The target is a bacterial BON domain-containing protein.

Target sequence: MYTAALAAPVEARNSSVPADEDLENLQIRLEAVLGSYVREIRLLRRQDGLVLQGRARSFYAKQLAQTVLRRLCEAPVIANEIEVH

Starting minibinder: SEEEDRASLRLLLELFGPDSPDEEVIEDALGFYEAILQMVRHGEPFEAARSAGRVVRLALAVRAKSSSPRAAEILLRIARDIEQVVRDYENQ

This is the structural model for those sequences.
């Protein structure tokens, strides 16, 4: 006899990551808004959130990009991999 | 340039609507604080000071427009702490 009490709960809070088609649209929006601050913007989908990539000339621009992404998308940004040169 | 600085602040202020949750405003402010600490670590005091000023200006603008005065006051405190960190570095 099983008990459901020991089944691991499914964490509903970890399922907000956009589908691939929505990610492409989000990248286009980010490029339109942020193109003068960050180049080569890429979004990578992971199980629990998004990874943000690109090239920026300042740490300010790197943080600006993360802030904008967080406000346009409900999925968490789990890593900011923008390179500052 | 001053134009790029103003454009980035307008963009950020458009994101902080009257319904912005306090915790999101605080998280954004802490992100800018960490970016400024990175500038200090990389020996960029002019860019750190400029960026601290941007956060102060953002904090004041959010206070003027926010329906959440607690978040705006916390943002202003973070901005003032950032300014102090930059001043301390410059006095070395």
């Amino acid at each position: 006899m099983y008990t459901a009490a020991l089944a691991a709960p499914v964490e509903a809070r970890n399922s907000s990551v956009p589908a691939d088609e929505d990610l492409e649209n989000l990248q286009i929006r980010l490029e339109a808004v942020l193109g003068s601050y960050v180049r080569e913007i890429r979004l990578l989908r992971r199980q629990d959130g998004l990874v943000l990539q690109g090239r920026a000339r300042s740490f300010y621009a790197k943080q600006l990009a993360q802030t904008v992404l967080r406000r346009l998308c409900e999925a968490p940004v789990i890593a900011n991999e923008i390179e500052v040169h | 340039s001053e134009e790029e600085d103003r454009a980035s602040l307008r963009l950020l202020l458009e994101l902080f609507g009257p319904d912005s949750p306090d915790e999101e405003v605080i998280e954004d402010a802490l992100g800018f604080y960490e970016a400024i600490l990175q500038m200090v670590r990389h020996g960029e005091p002019f860019e750190a000071a400029r960026s601290a000023g941007r956060v102060v200006r953002l904090a004041l603008a959010v206070r003027a427009k926010s329906s959440s005065p607690r978040a705006a006051e916390i943002l202003l405190r973070i901005a003032r702490d950032i300014e102090q960190v930059v001043r301390d570095y410059e006095n070395q």

All structures and binding effects here are computed, not measured, and could be mistaken.

## Trial 1: positions 16 and 24

With F to M at position 16 and E to K at position 24, predicted binding deteriorates sharply versus the running best, here the starting design. Binder F16 originally rests against target R71, while binder E24 forms a salt bridge with it. The variant has no reliable pose. Lysine may repel the arginine, but its effect cannot be separated from the loss of the aromatic ring.

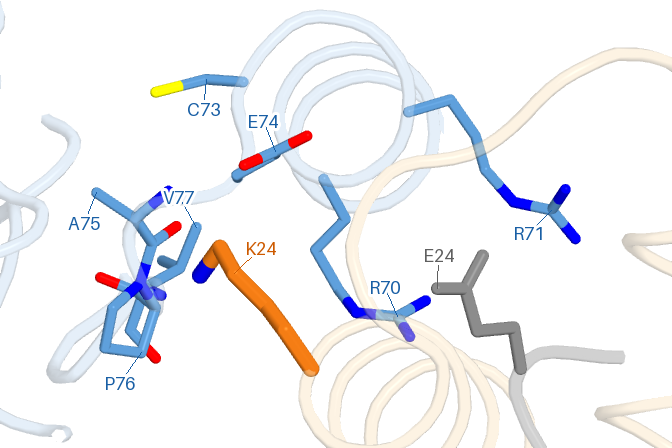
E to K at position 24, overlaid on the earlier pose, with the old side chain gray, the new one orange and target residues, including R70 and R71, blue. Here and below, any dashes link polar atoms that lie close in one sampled model; the discussion ignores those that don't recur across predictions.

## Trial 2: positions 39 and 42

The binder with M to I at position 39 and H to Y at position 42 is a far weaker predicted hit than the running best. Both original residues, on binder helix 2, touch target F59, and the methionine also reaches target Y60. No dependable pose emerges. Branched isoleucine or larger tyrosine may fit these rings poorly.

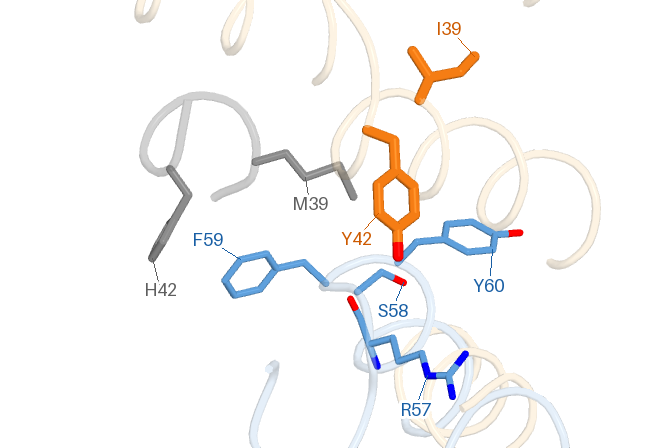
M to I at position 39 and H to Y at position 42, overlaid on the earlier pose near target F59 and Y60.

## Trial 3: position 12

Assessed with L to I at position 12, the binder is predicted to underperform the running best by a wide margin. Either side chain reaches from helix 1 to target L64, so the contacts do not explain the loss. Isoleucine branches closer to the backbone, which may suit this helical site less well.

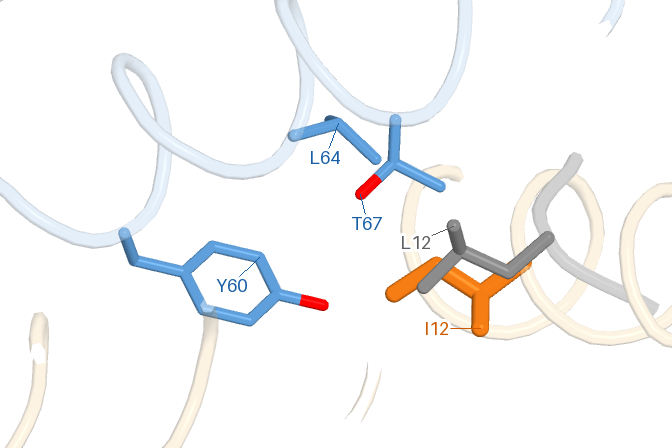
L to I at position 12, with target Y60, L64 and T67.

## Trial 4: position 25

Per the model, V to E at position 25 probably lowers affinity greatly. Binder V25, on helix 2, only grazes target R71, and the variant cannot be placed with confidence. Glutamate might seem a natural partner for arginine, but a charge here may disturb the binder's own hydrophobic packing.

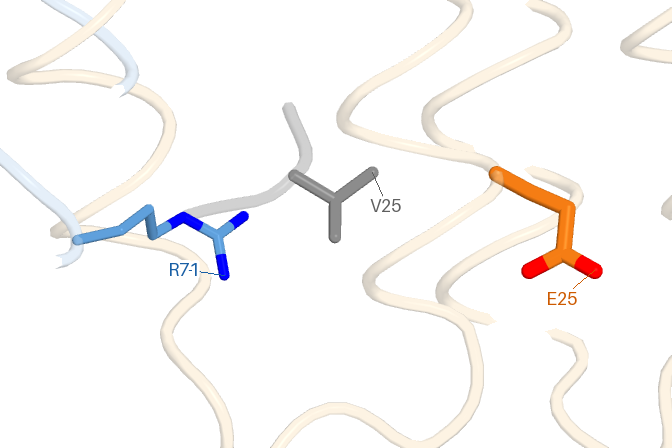
V to E at position 25, overlaid on the earlier pose beside target R71.

## Trial 5: positions 28 and 54

In this binder, D to Y at position 28 with R to K at position 54 greatly reduces predicted binding. Binder D28 touches target T67 and forms salt bridges with target R70 and R71, while binder R54, on helix 3, meets target Y60. The new contacts are uncertain. Removing the charge beside the arginines is a plausible cause, though neither mutation is tested alone.

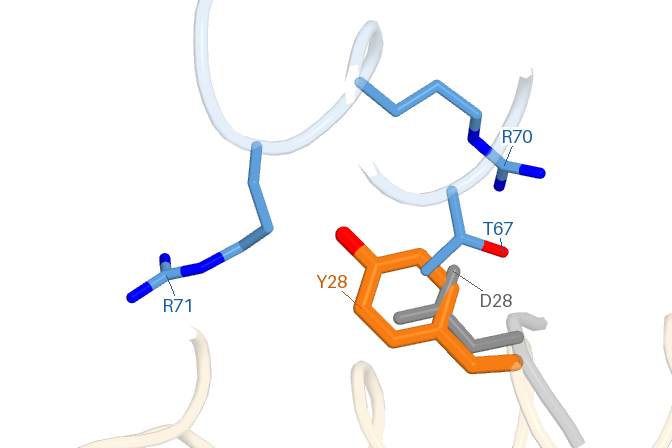
D to Y at position 28, with target T67, R70 and R71.

## Trial 6: position 42

With H to R at position 42, predicted binding falls far below the running best. Binder H42 lies against target F59, whereas the arginine variant finds no clear placement. Arginine is longer and more consistently positive than histidine, and either property may be unwelcome here.

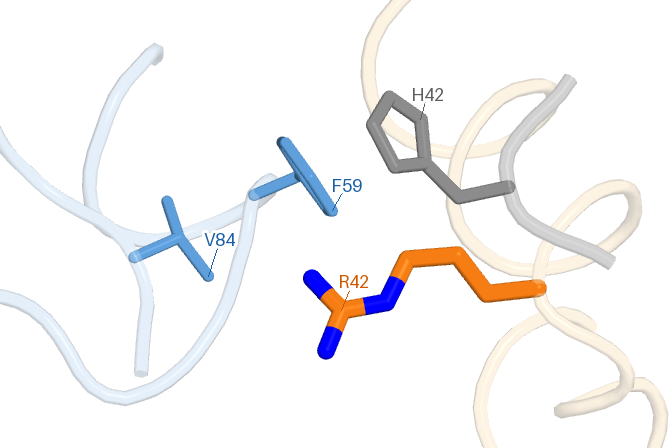
H to R at position 42, with target F59 and V84.

## Trial 7: position 51

The binder with S to Q at position 51 is modelled as a much weaker hit than the running best. Binder S51, on helix 3, just brushes target Y60, and the variant's pose is unresolved. A faint contact need not mean spare room: glutamine may crowd the tyrosine or the binder's own helices.

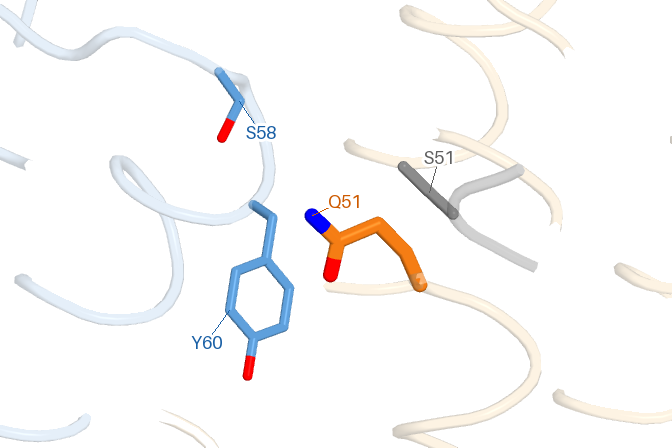
S to Q at position 51, with target S58 and Y60.

## Trial 8: position 32

Assessed with F to S at position 32, the binder greatly underperforms the running best in the prediction. Binder F32 nestles among target Y60, Q63, L64 and T67, at the middle of the interface. The variant yields no trustworthy pose, probably because small, polar serine cannot cover the surface that the ring buries.

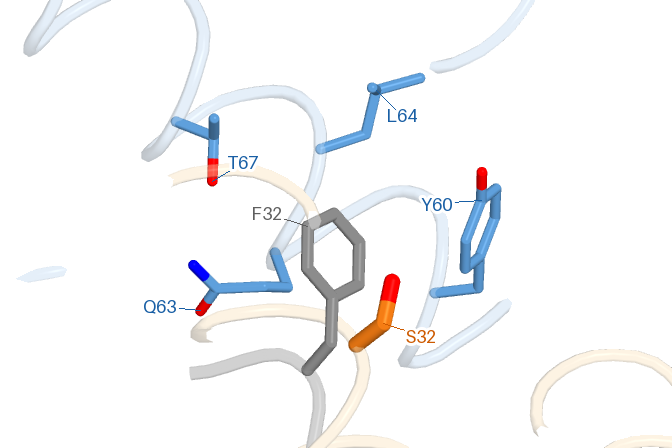
F to S at position 32, overlaid on the earlier pose among target Y60, Q63, L64 and T67.

## Trial 9: positions 40 and 42

Per the model, V to A at position 40 with H to E at position 42 probably lowers affinity steeply. Position 40 has no lasting target contact either way, glutamate keeps histidine's contact with target F59, and binder S51 now meets target Y60. These contacts do not account for the drop. Trimming the valine might loosen the binder's fold, but the pair leaves the cause open.

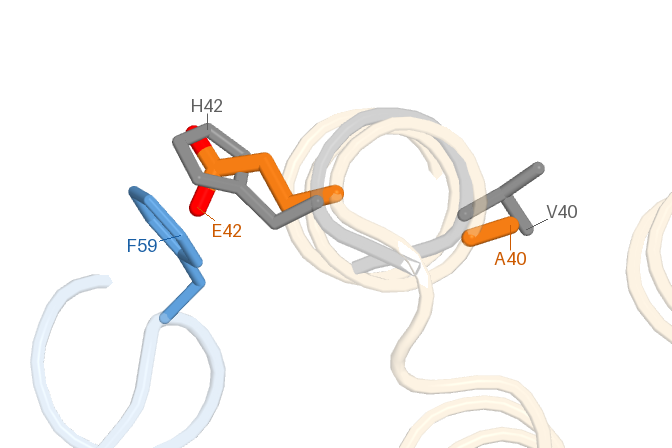
H to E at position 42 and V to A at position 40, with target F59.

## Trial 10: positions 11 and 28

In this binder, L to T at position 11 with D to Q at position 28 strongly reduces computed binding. Binder L11 covers a hydrophobic patch of target V33, L64 and V68, and binder D28 pairs with target R70 and R71. The variant has no settled pose. Threonine offers less nonpolar surface and glutamine cannot form salt bridges, so both may contribute.

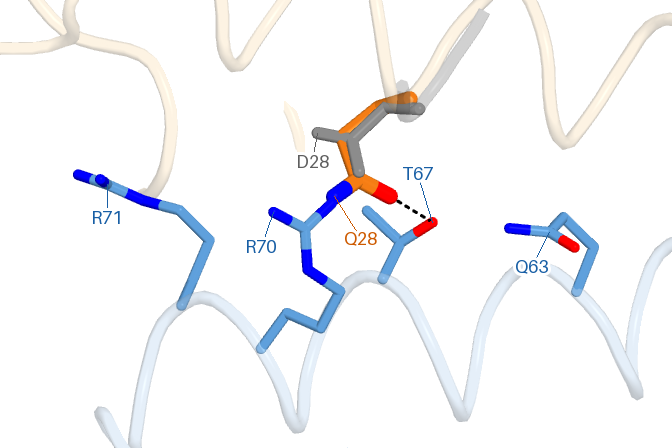
D to Q at position 28, with target Q63, T67, R70 and R71.

## Trial 11: position 35

With A to F at position 35, predicted binding deteriorates severely versus the running best. Binder A35, on helix 2, already reaches target F59 with just a methyl group. The variant cannot be positioned reliably, and the gap may simply be too narrow for a ring.

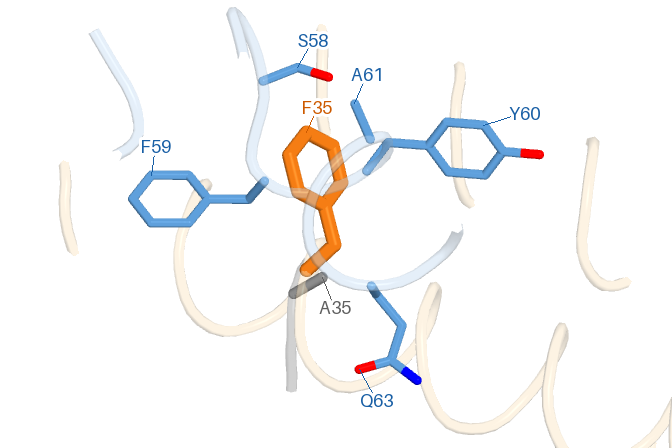
A to F at position 35, overlaid on the earlier pose near target F59, Y60 and Q63.

## Trial 12: positions 4 and 12

The binder with E to D at position 4 and L to M at position 12 is a far weaker predicted hit than the running best. Binder E4 makes a backbone hydrogen bond to target Y37, which aspartate hardly reaches. Position 12 switches from target L64 to Y60, and binder S8 no longer packs against target Y37. Together these changes suggest that helix 1 sits less snugly.

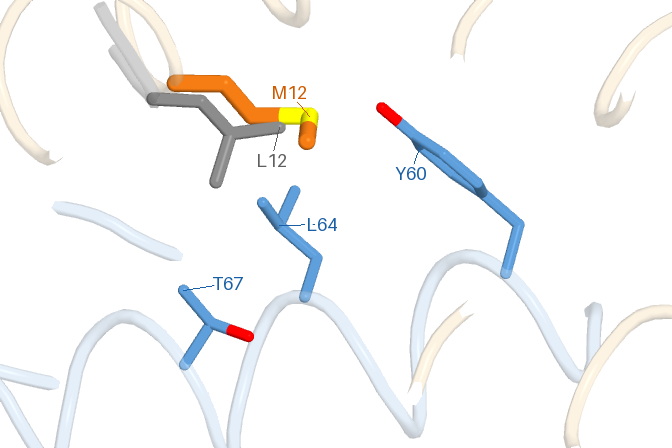
L to M at position 12, with target Y60, L64 and T67.

## Trial 13: positions 27 and 54

Assessed with E to L at position 27 and R to K at position 54, the binder is expected to fall far short of the running best. Binder E27 forms a salt bridge with target R70, and binder R54 leans on target Y60. The new arrangement is uncertain. Leucine lacks the charge and lysine lacks arginine's flat end group, so either loss could matter.

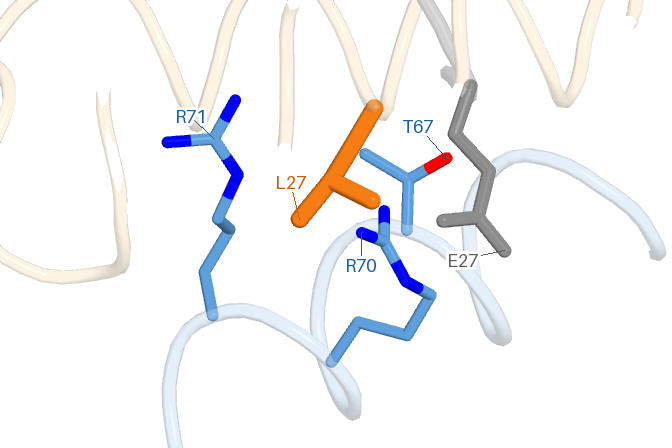
E to L at position 27, overlaid on the earlier pose near target T67, R70 and R71.

## Trial 14: position 20

Per the model, S to I at position 20 probably boosts affinity. In this binder loop, serine's hydrogen bond to target R71 gives way to isoleucine packing against the same residue. Arginine has a nonpolar stem, and covering it may be worth more than an exposed hydrogen bond. The gain comes even though binder F16 loses contact with target R71 and binder E4 loses its hydrogen bond to target Y37. This variant becomes the running best.

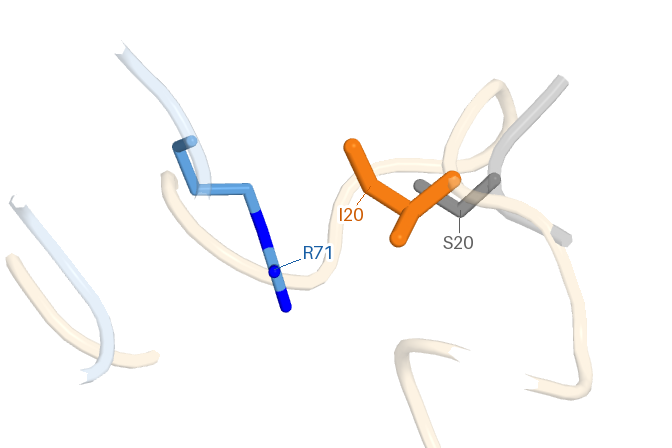
S to I at position 20, with target R71.

## Trial 15: positions 11 and 14

In this binder, L to E at position 11 with E to K at position 14 sharply reduces predicted binding. Binder L11 sits against target V33 and L64, whereas glutamate only skims the valine. Binder S8 also loses its backbone hydrogen bond to target Y37. Position 14 makes no consistent contact in either form, so a charge facing the hydrophobic patch is the likelier, though unproven, cause.

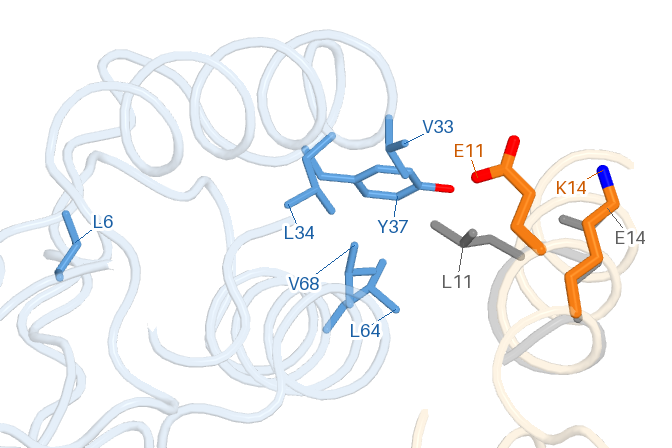
L to E at position 11 and E to K at position 14, with target V33, Y37, L64 and V68.

## Trial 16: positions 8 and 69

With S to H at position 8 and P to R at position 69, predicted binding improves over the running best. Binder S8 touches target Y37 and Y60, with a backbone hydrogen bond to the former. Histidine touches and hydrogen bonds to both tyrosines and reaches target L64, while binder S51 gains contact with target Y60. A polar ring seems well suited here. Position 69, on helix 4, stays off the interface, but replacing proline could help the fold. Both mutations are carried forward.

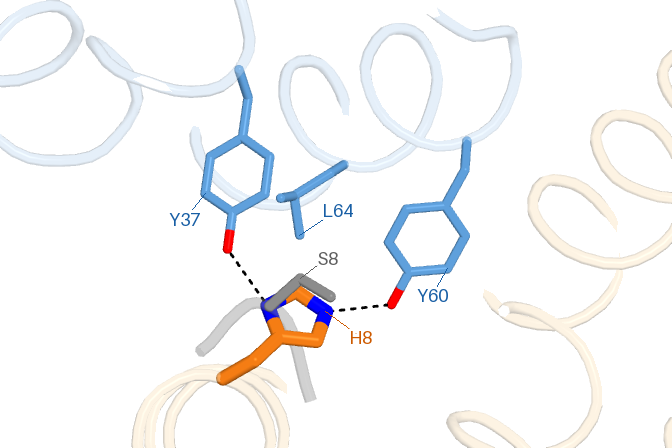
S to H at position 8, with target Y37, Y60 and L64.

## Trial 17: positions 27 and 32

The binder with E to L at position 27 and F to M at position 32 is computed to be a much weaker hit than the running best. Leucine gives up the salt bridge to target R70 and scarcely contacts it. Methionine keeps phenylalanine's contacts with target Y60 and Q63 but misses L64. Binder E24 picks up a salt bridge to target R70, apparently too little to compensate.

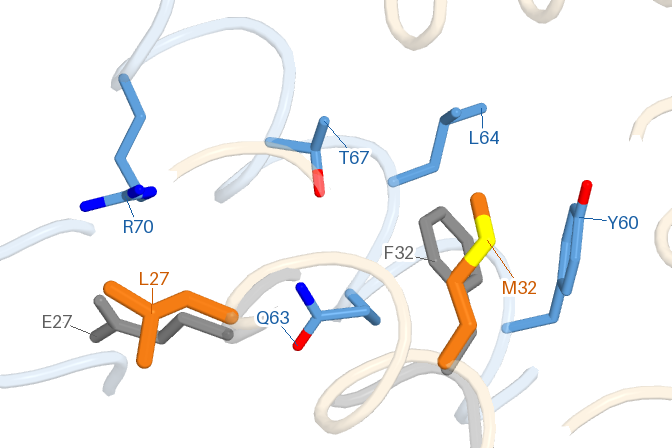
F to M at position 32 and E to L at position 27, with target Y60, Q63, L64 and R70.

## Trial 18: positions 42 and 62

Assessed with H to E at position 42 and V to E at position 62, the binder is predicted to outperform the running best. Position 42 still touches target F59, and position 62, on helix 3, has no stable target contact before or after.

The differences lie elsewhere. Binder F32 gains target T67, binder E44 gains target S58, and binder A35 trades target F59 for Q63. Binder M39 leaves target F59, and binder E24 loses its salt bridge to target R71. Helix 2 may have settled differently. The same glutamate at position 42 accompanies a large loss in trial 9, so the partner mutation or the background seems to matter. Both mutations are kept.

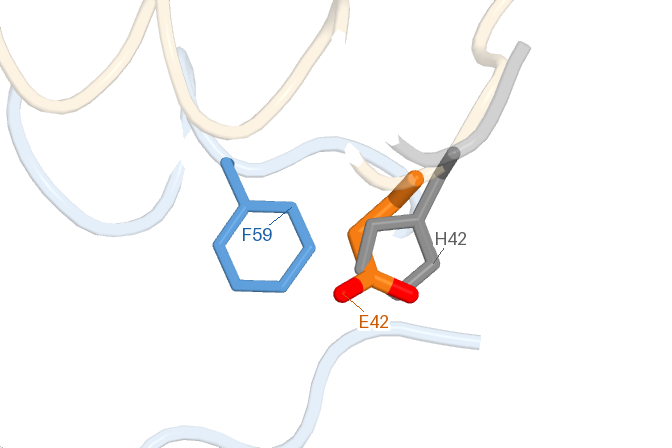
H to E at position 42, with target F59.

## Trial 19: positions 20 and 35

Per the model, I to V at position 20 with A to S at position 35 probably leaves affinity about unchanged. Valine retains the contact with target R71, and serine the one with target Q63. Binder V56 gains target Y60, while binder H8 loses its hydrogen bond to target Y37 and its contact with target L64. These modest substitutions appear tolerated together, although opposing effects could cancel. Neither is kept.

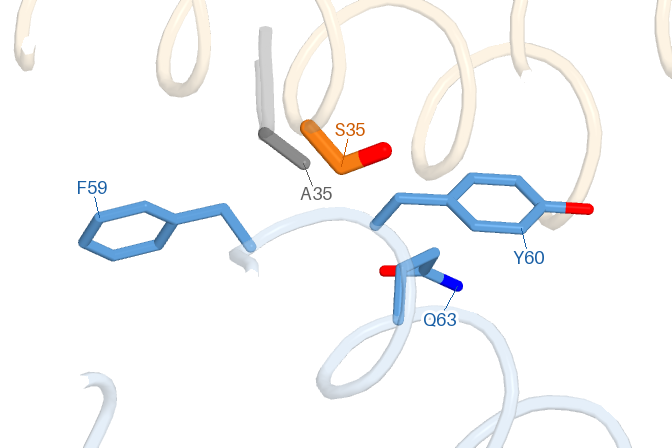
A to S at position 35, with target F59, Y60 and Q63.

## What this target wants

The overall best is the design from trial 18, predicted to bind far better than the start. It carries S to H at position 8, S to I at position 20, H to E at position 42, V to E at position 62 and P to R at position 69.

Final sequence: SEEEDRAHLRLLLELFGPDIPDEEVIEDALGFYEAILQMVREGEPFEAARSAGRVVRLALAERAKSSSRRAAEILLRIARDIEQVVRDYENQ

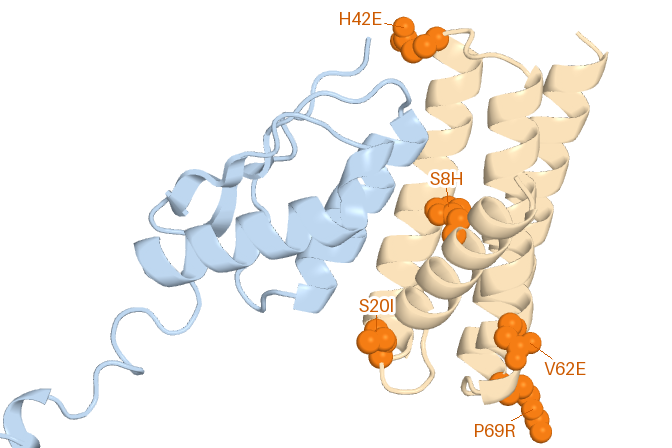
The final complex, with the target pale blue, the binder pale orange and side chains that differ from the start as orange spheres.

The predictions favor a closely fitted hydrophobic center. Binder F32 lies among target Y60, Q63, L64 and T67, binder L11 covers target V33 and L64, and binder L15, never varied, meets target T67, V68 and R71. Leucine is also preferred at binder position 12.

Around target R70 and R71, they favor acidic side chains at binder positions 27 and 28 and a branched hydrophobic one at 20. Target Y37 and Y60 appear to suit a hydrogen-bonding ring at binder position 8. Near target F59, the binder does best with a small residue at 35 and can accommodate histidine or, in the final context, glutamate at 42.

The predictions argue against shrinking binder position 32, adding bulk at 35 or 51, and placing isoleucine at 12, glutamate at 25 or arginine at 42. Polar residues at 11 and loss of the acids at 27 and 28 also look best avoided, although that evidence comes only from paired mutations.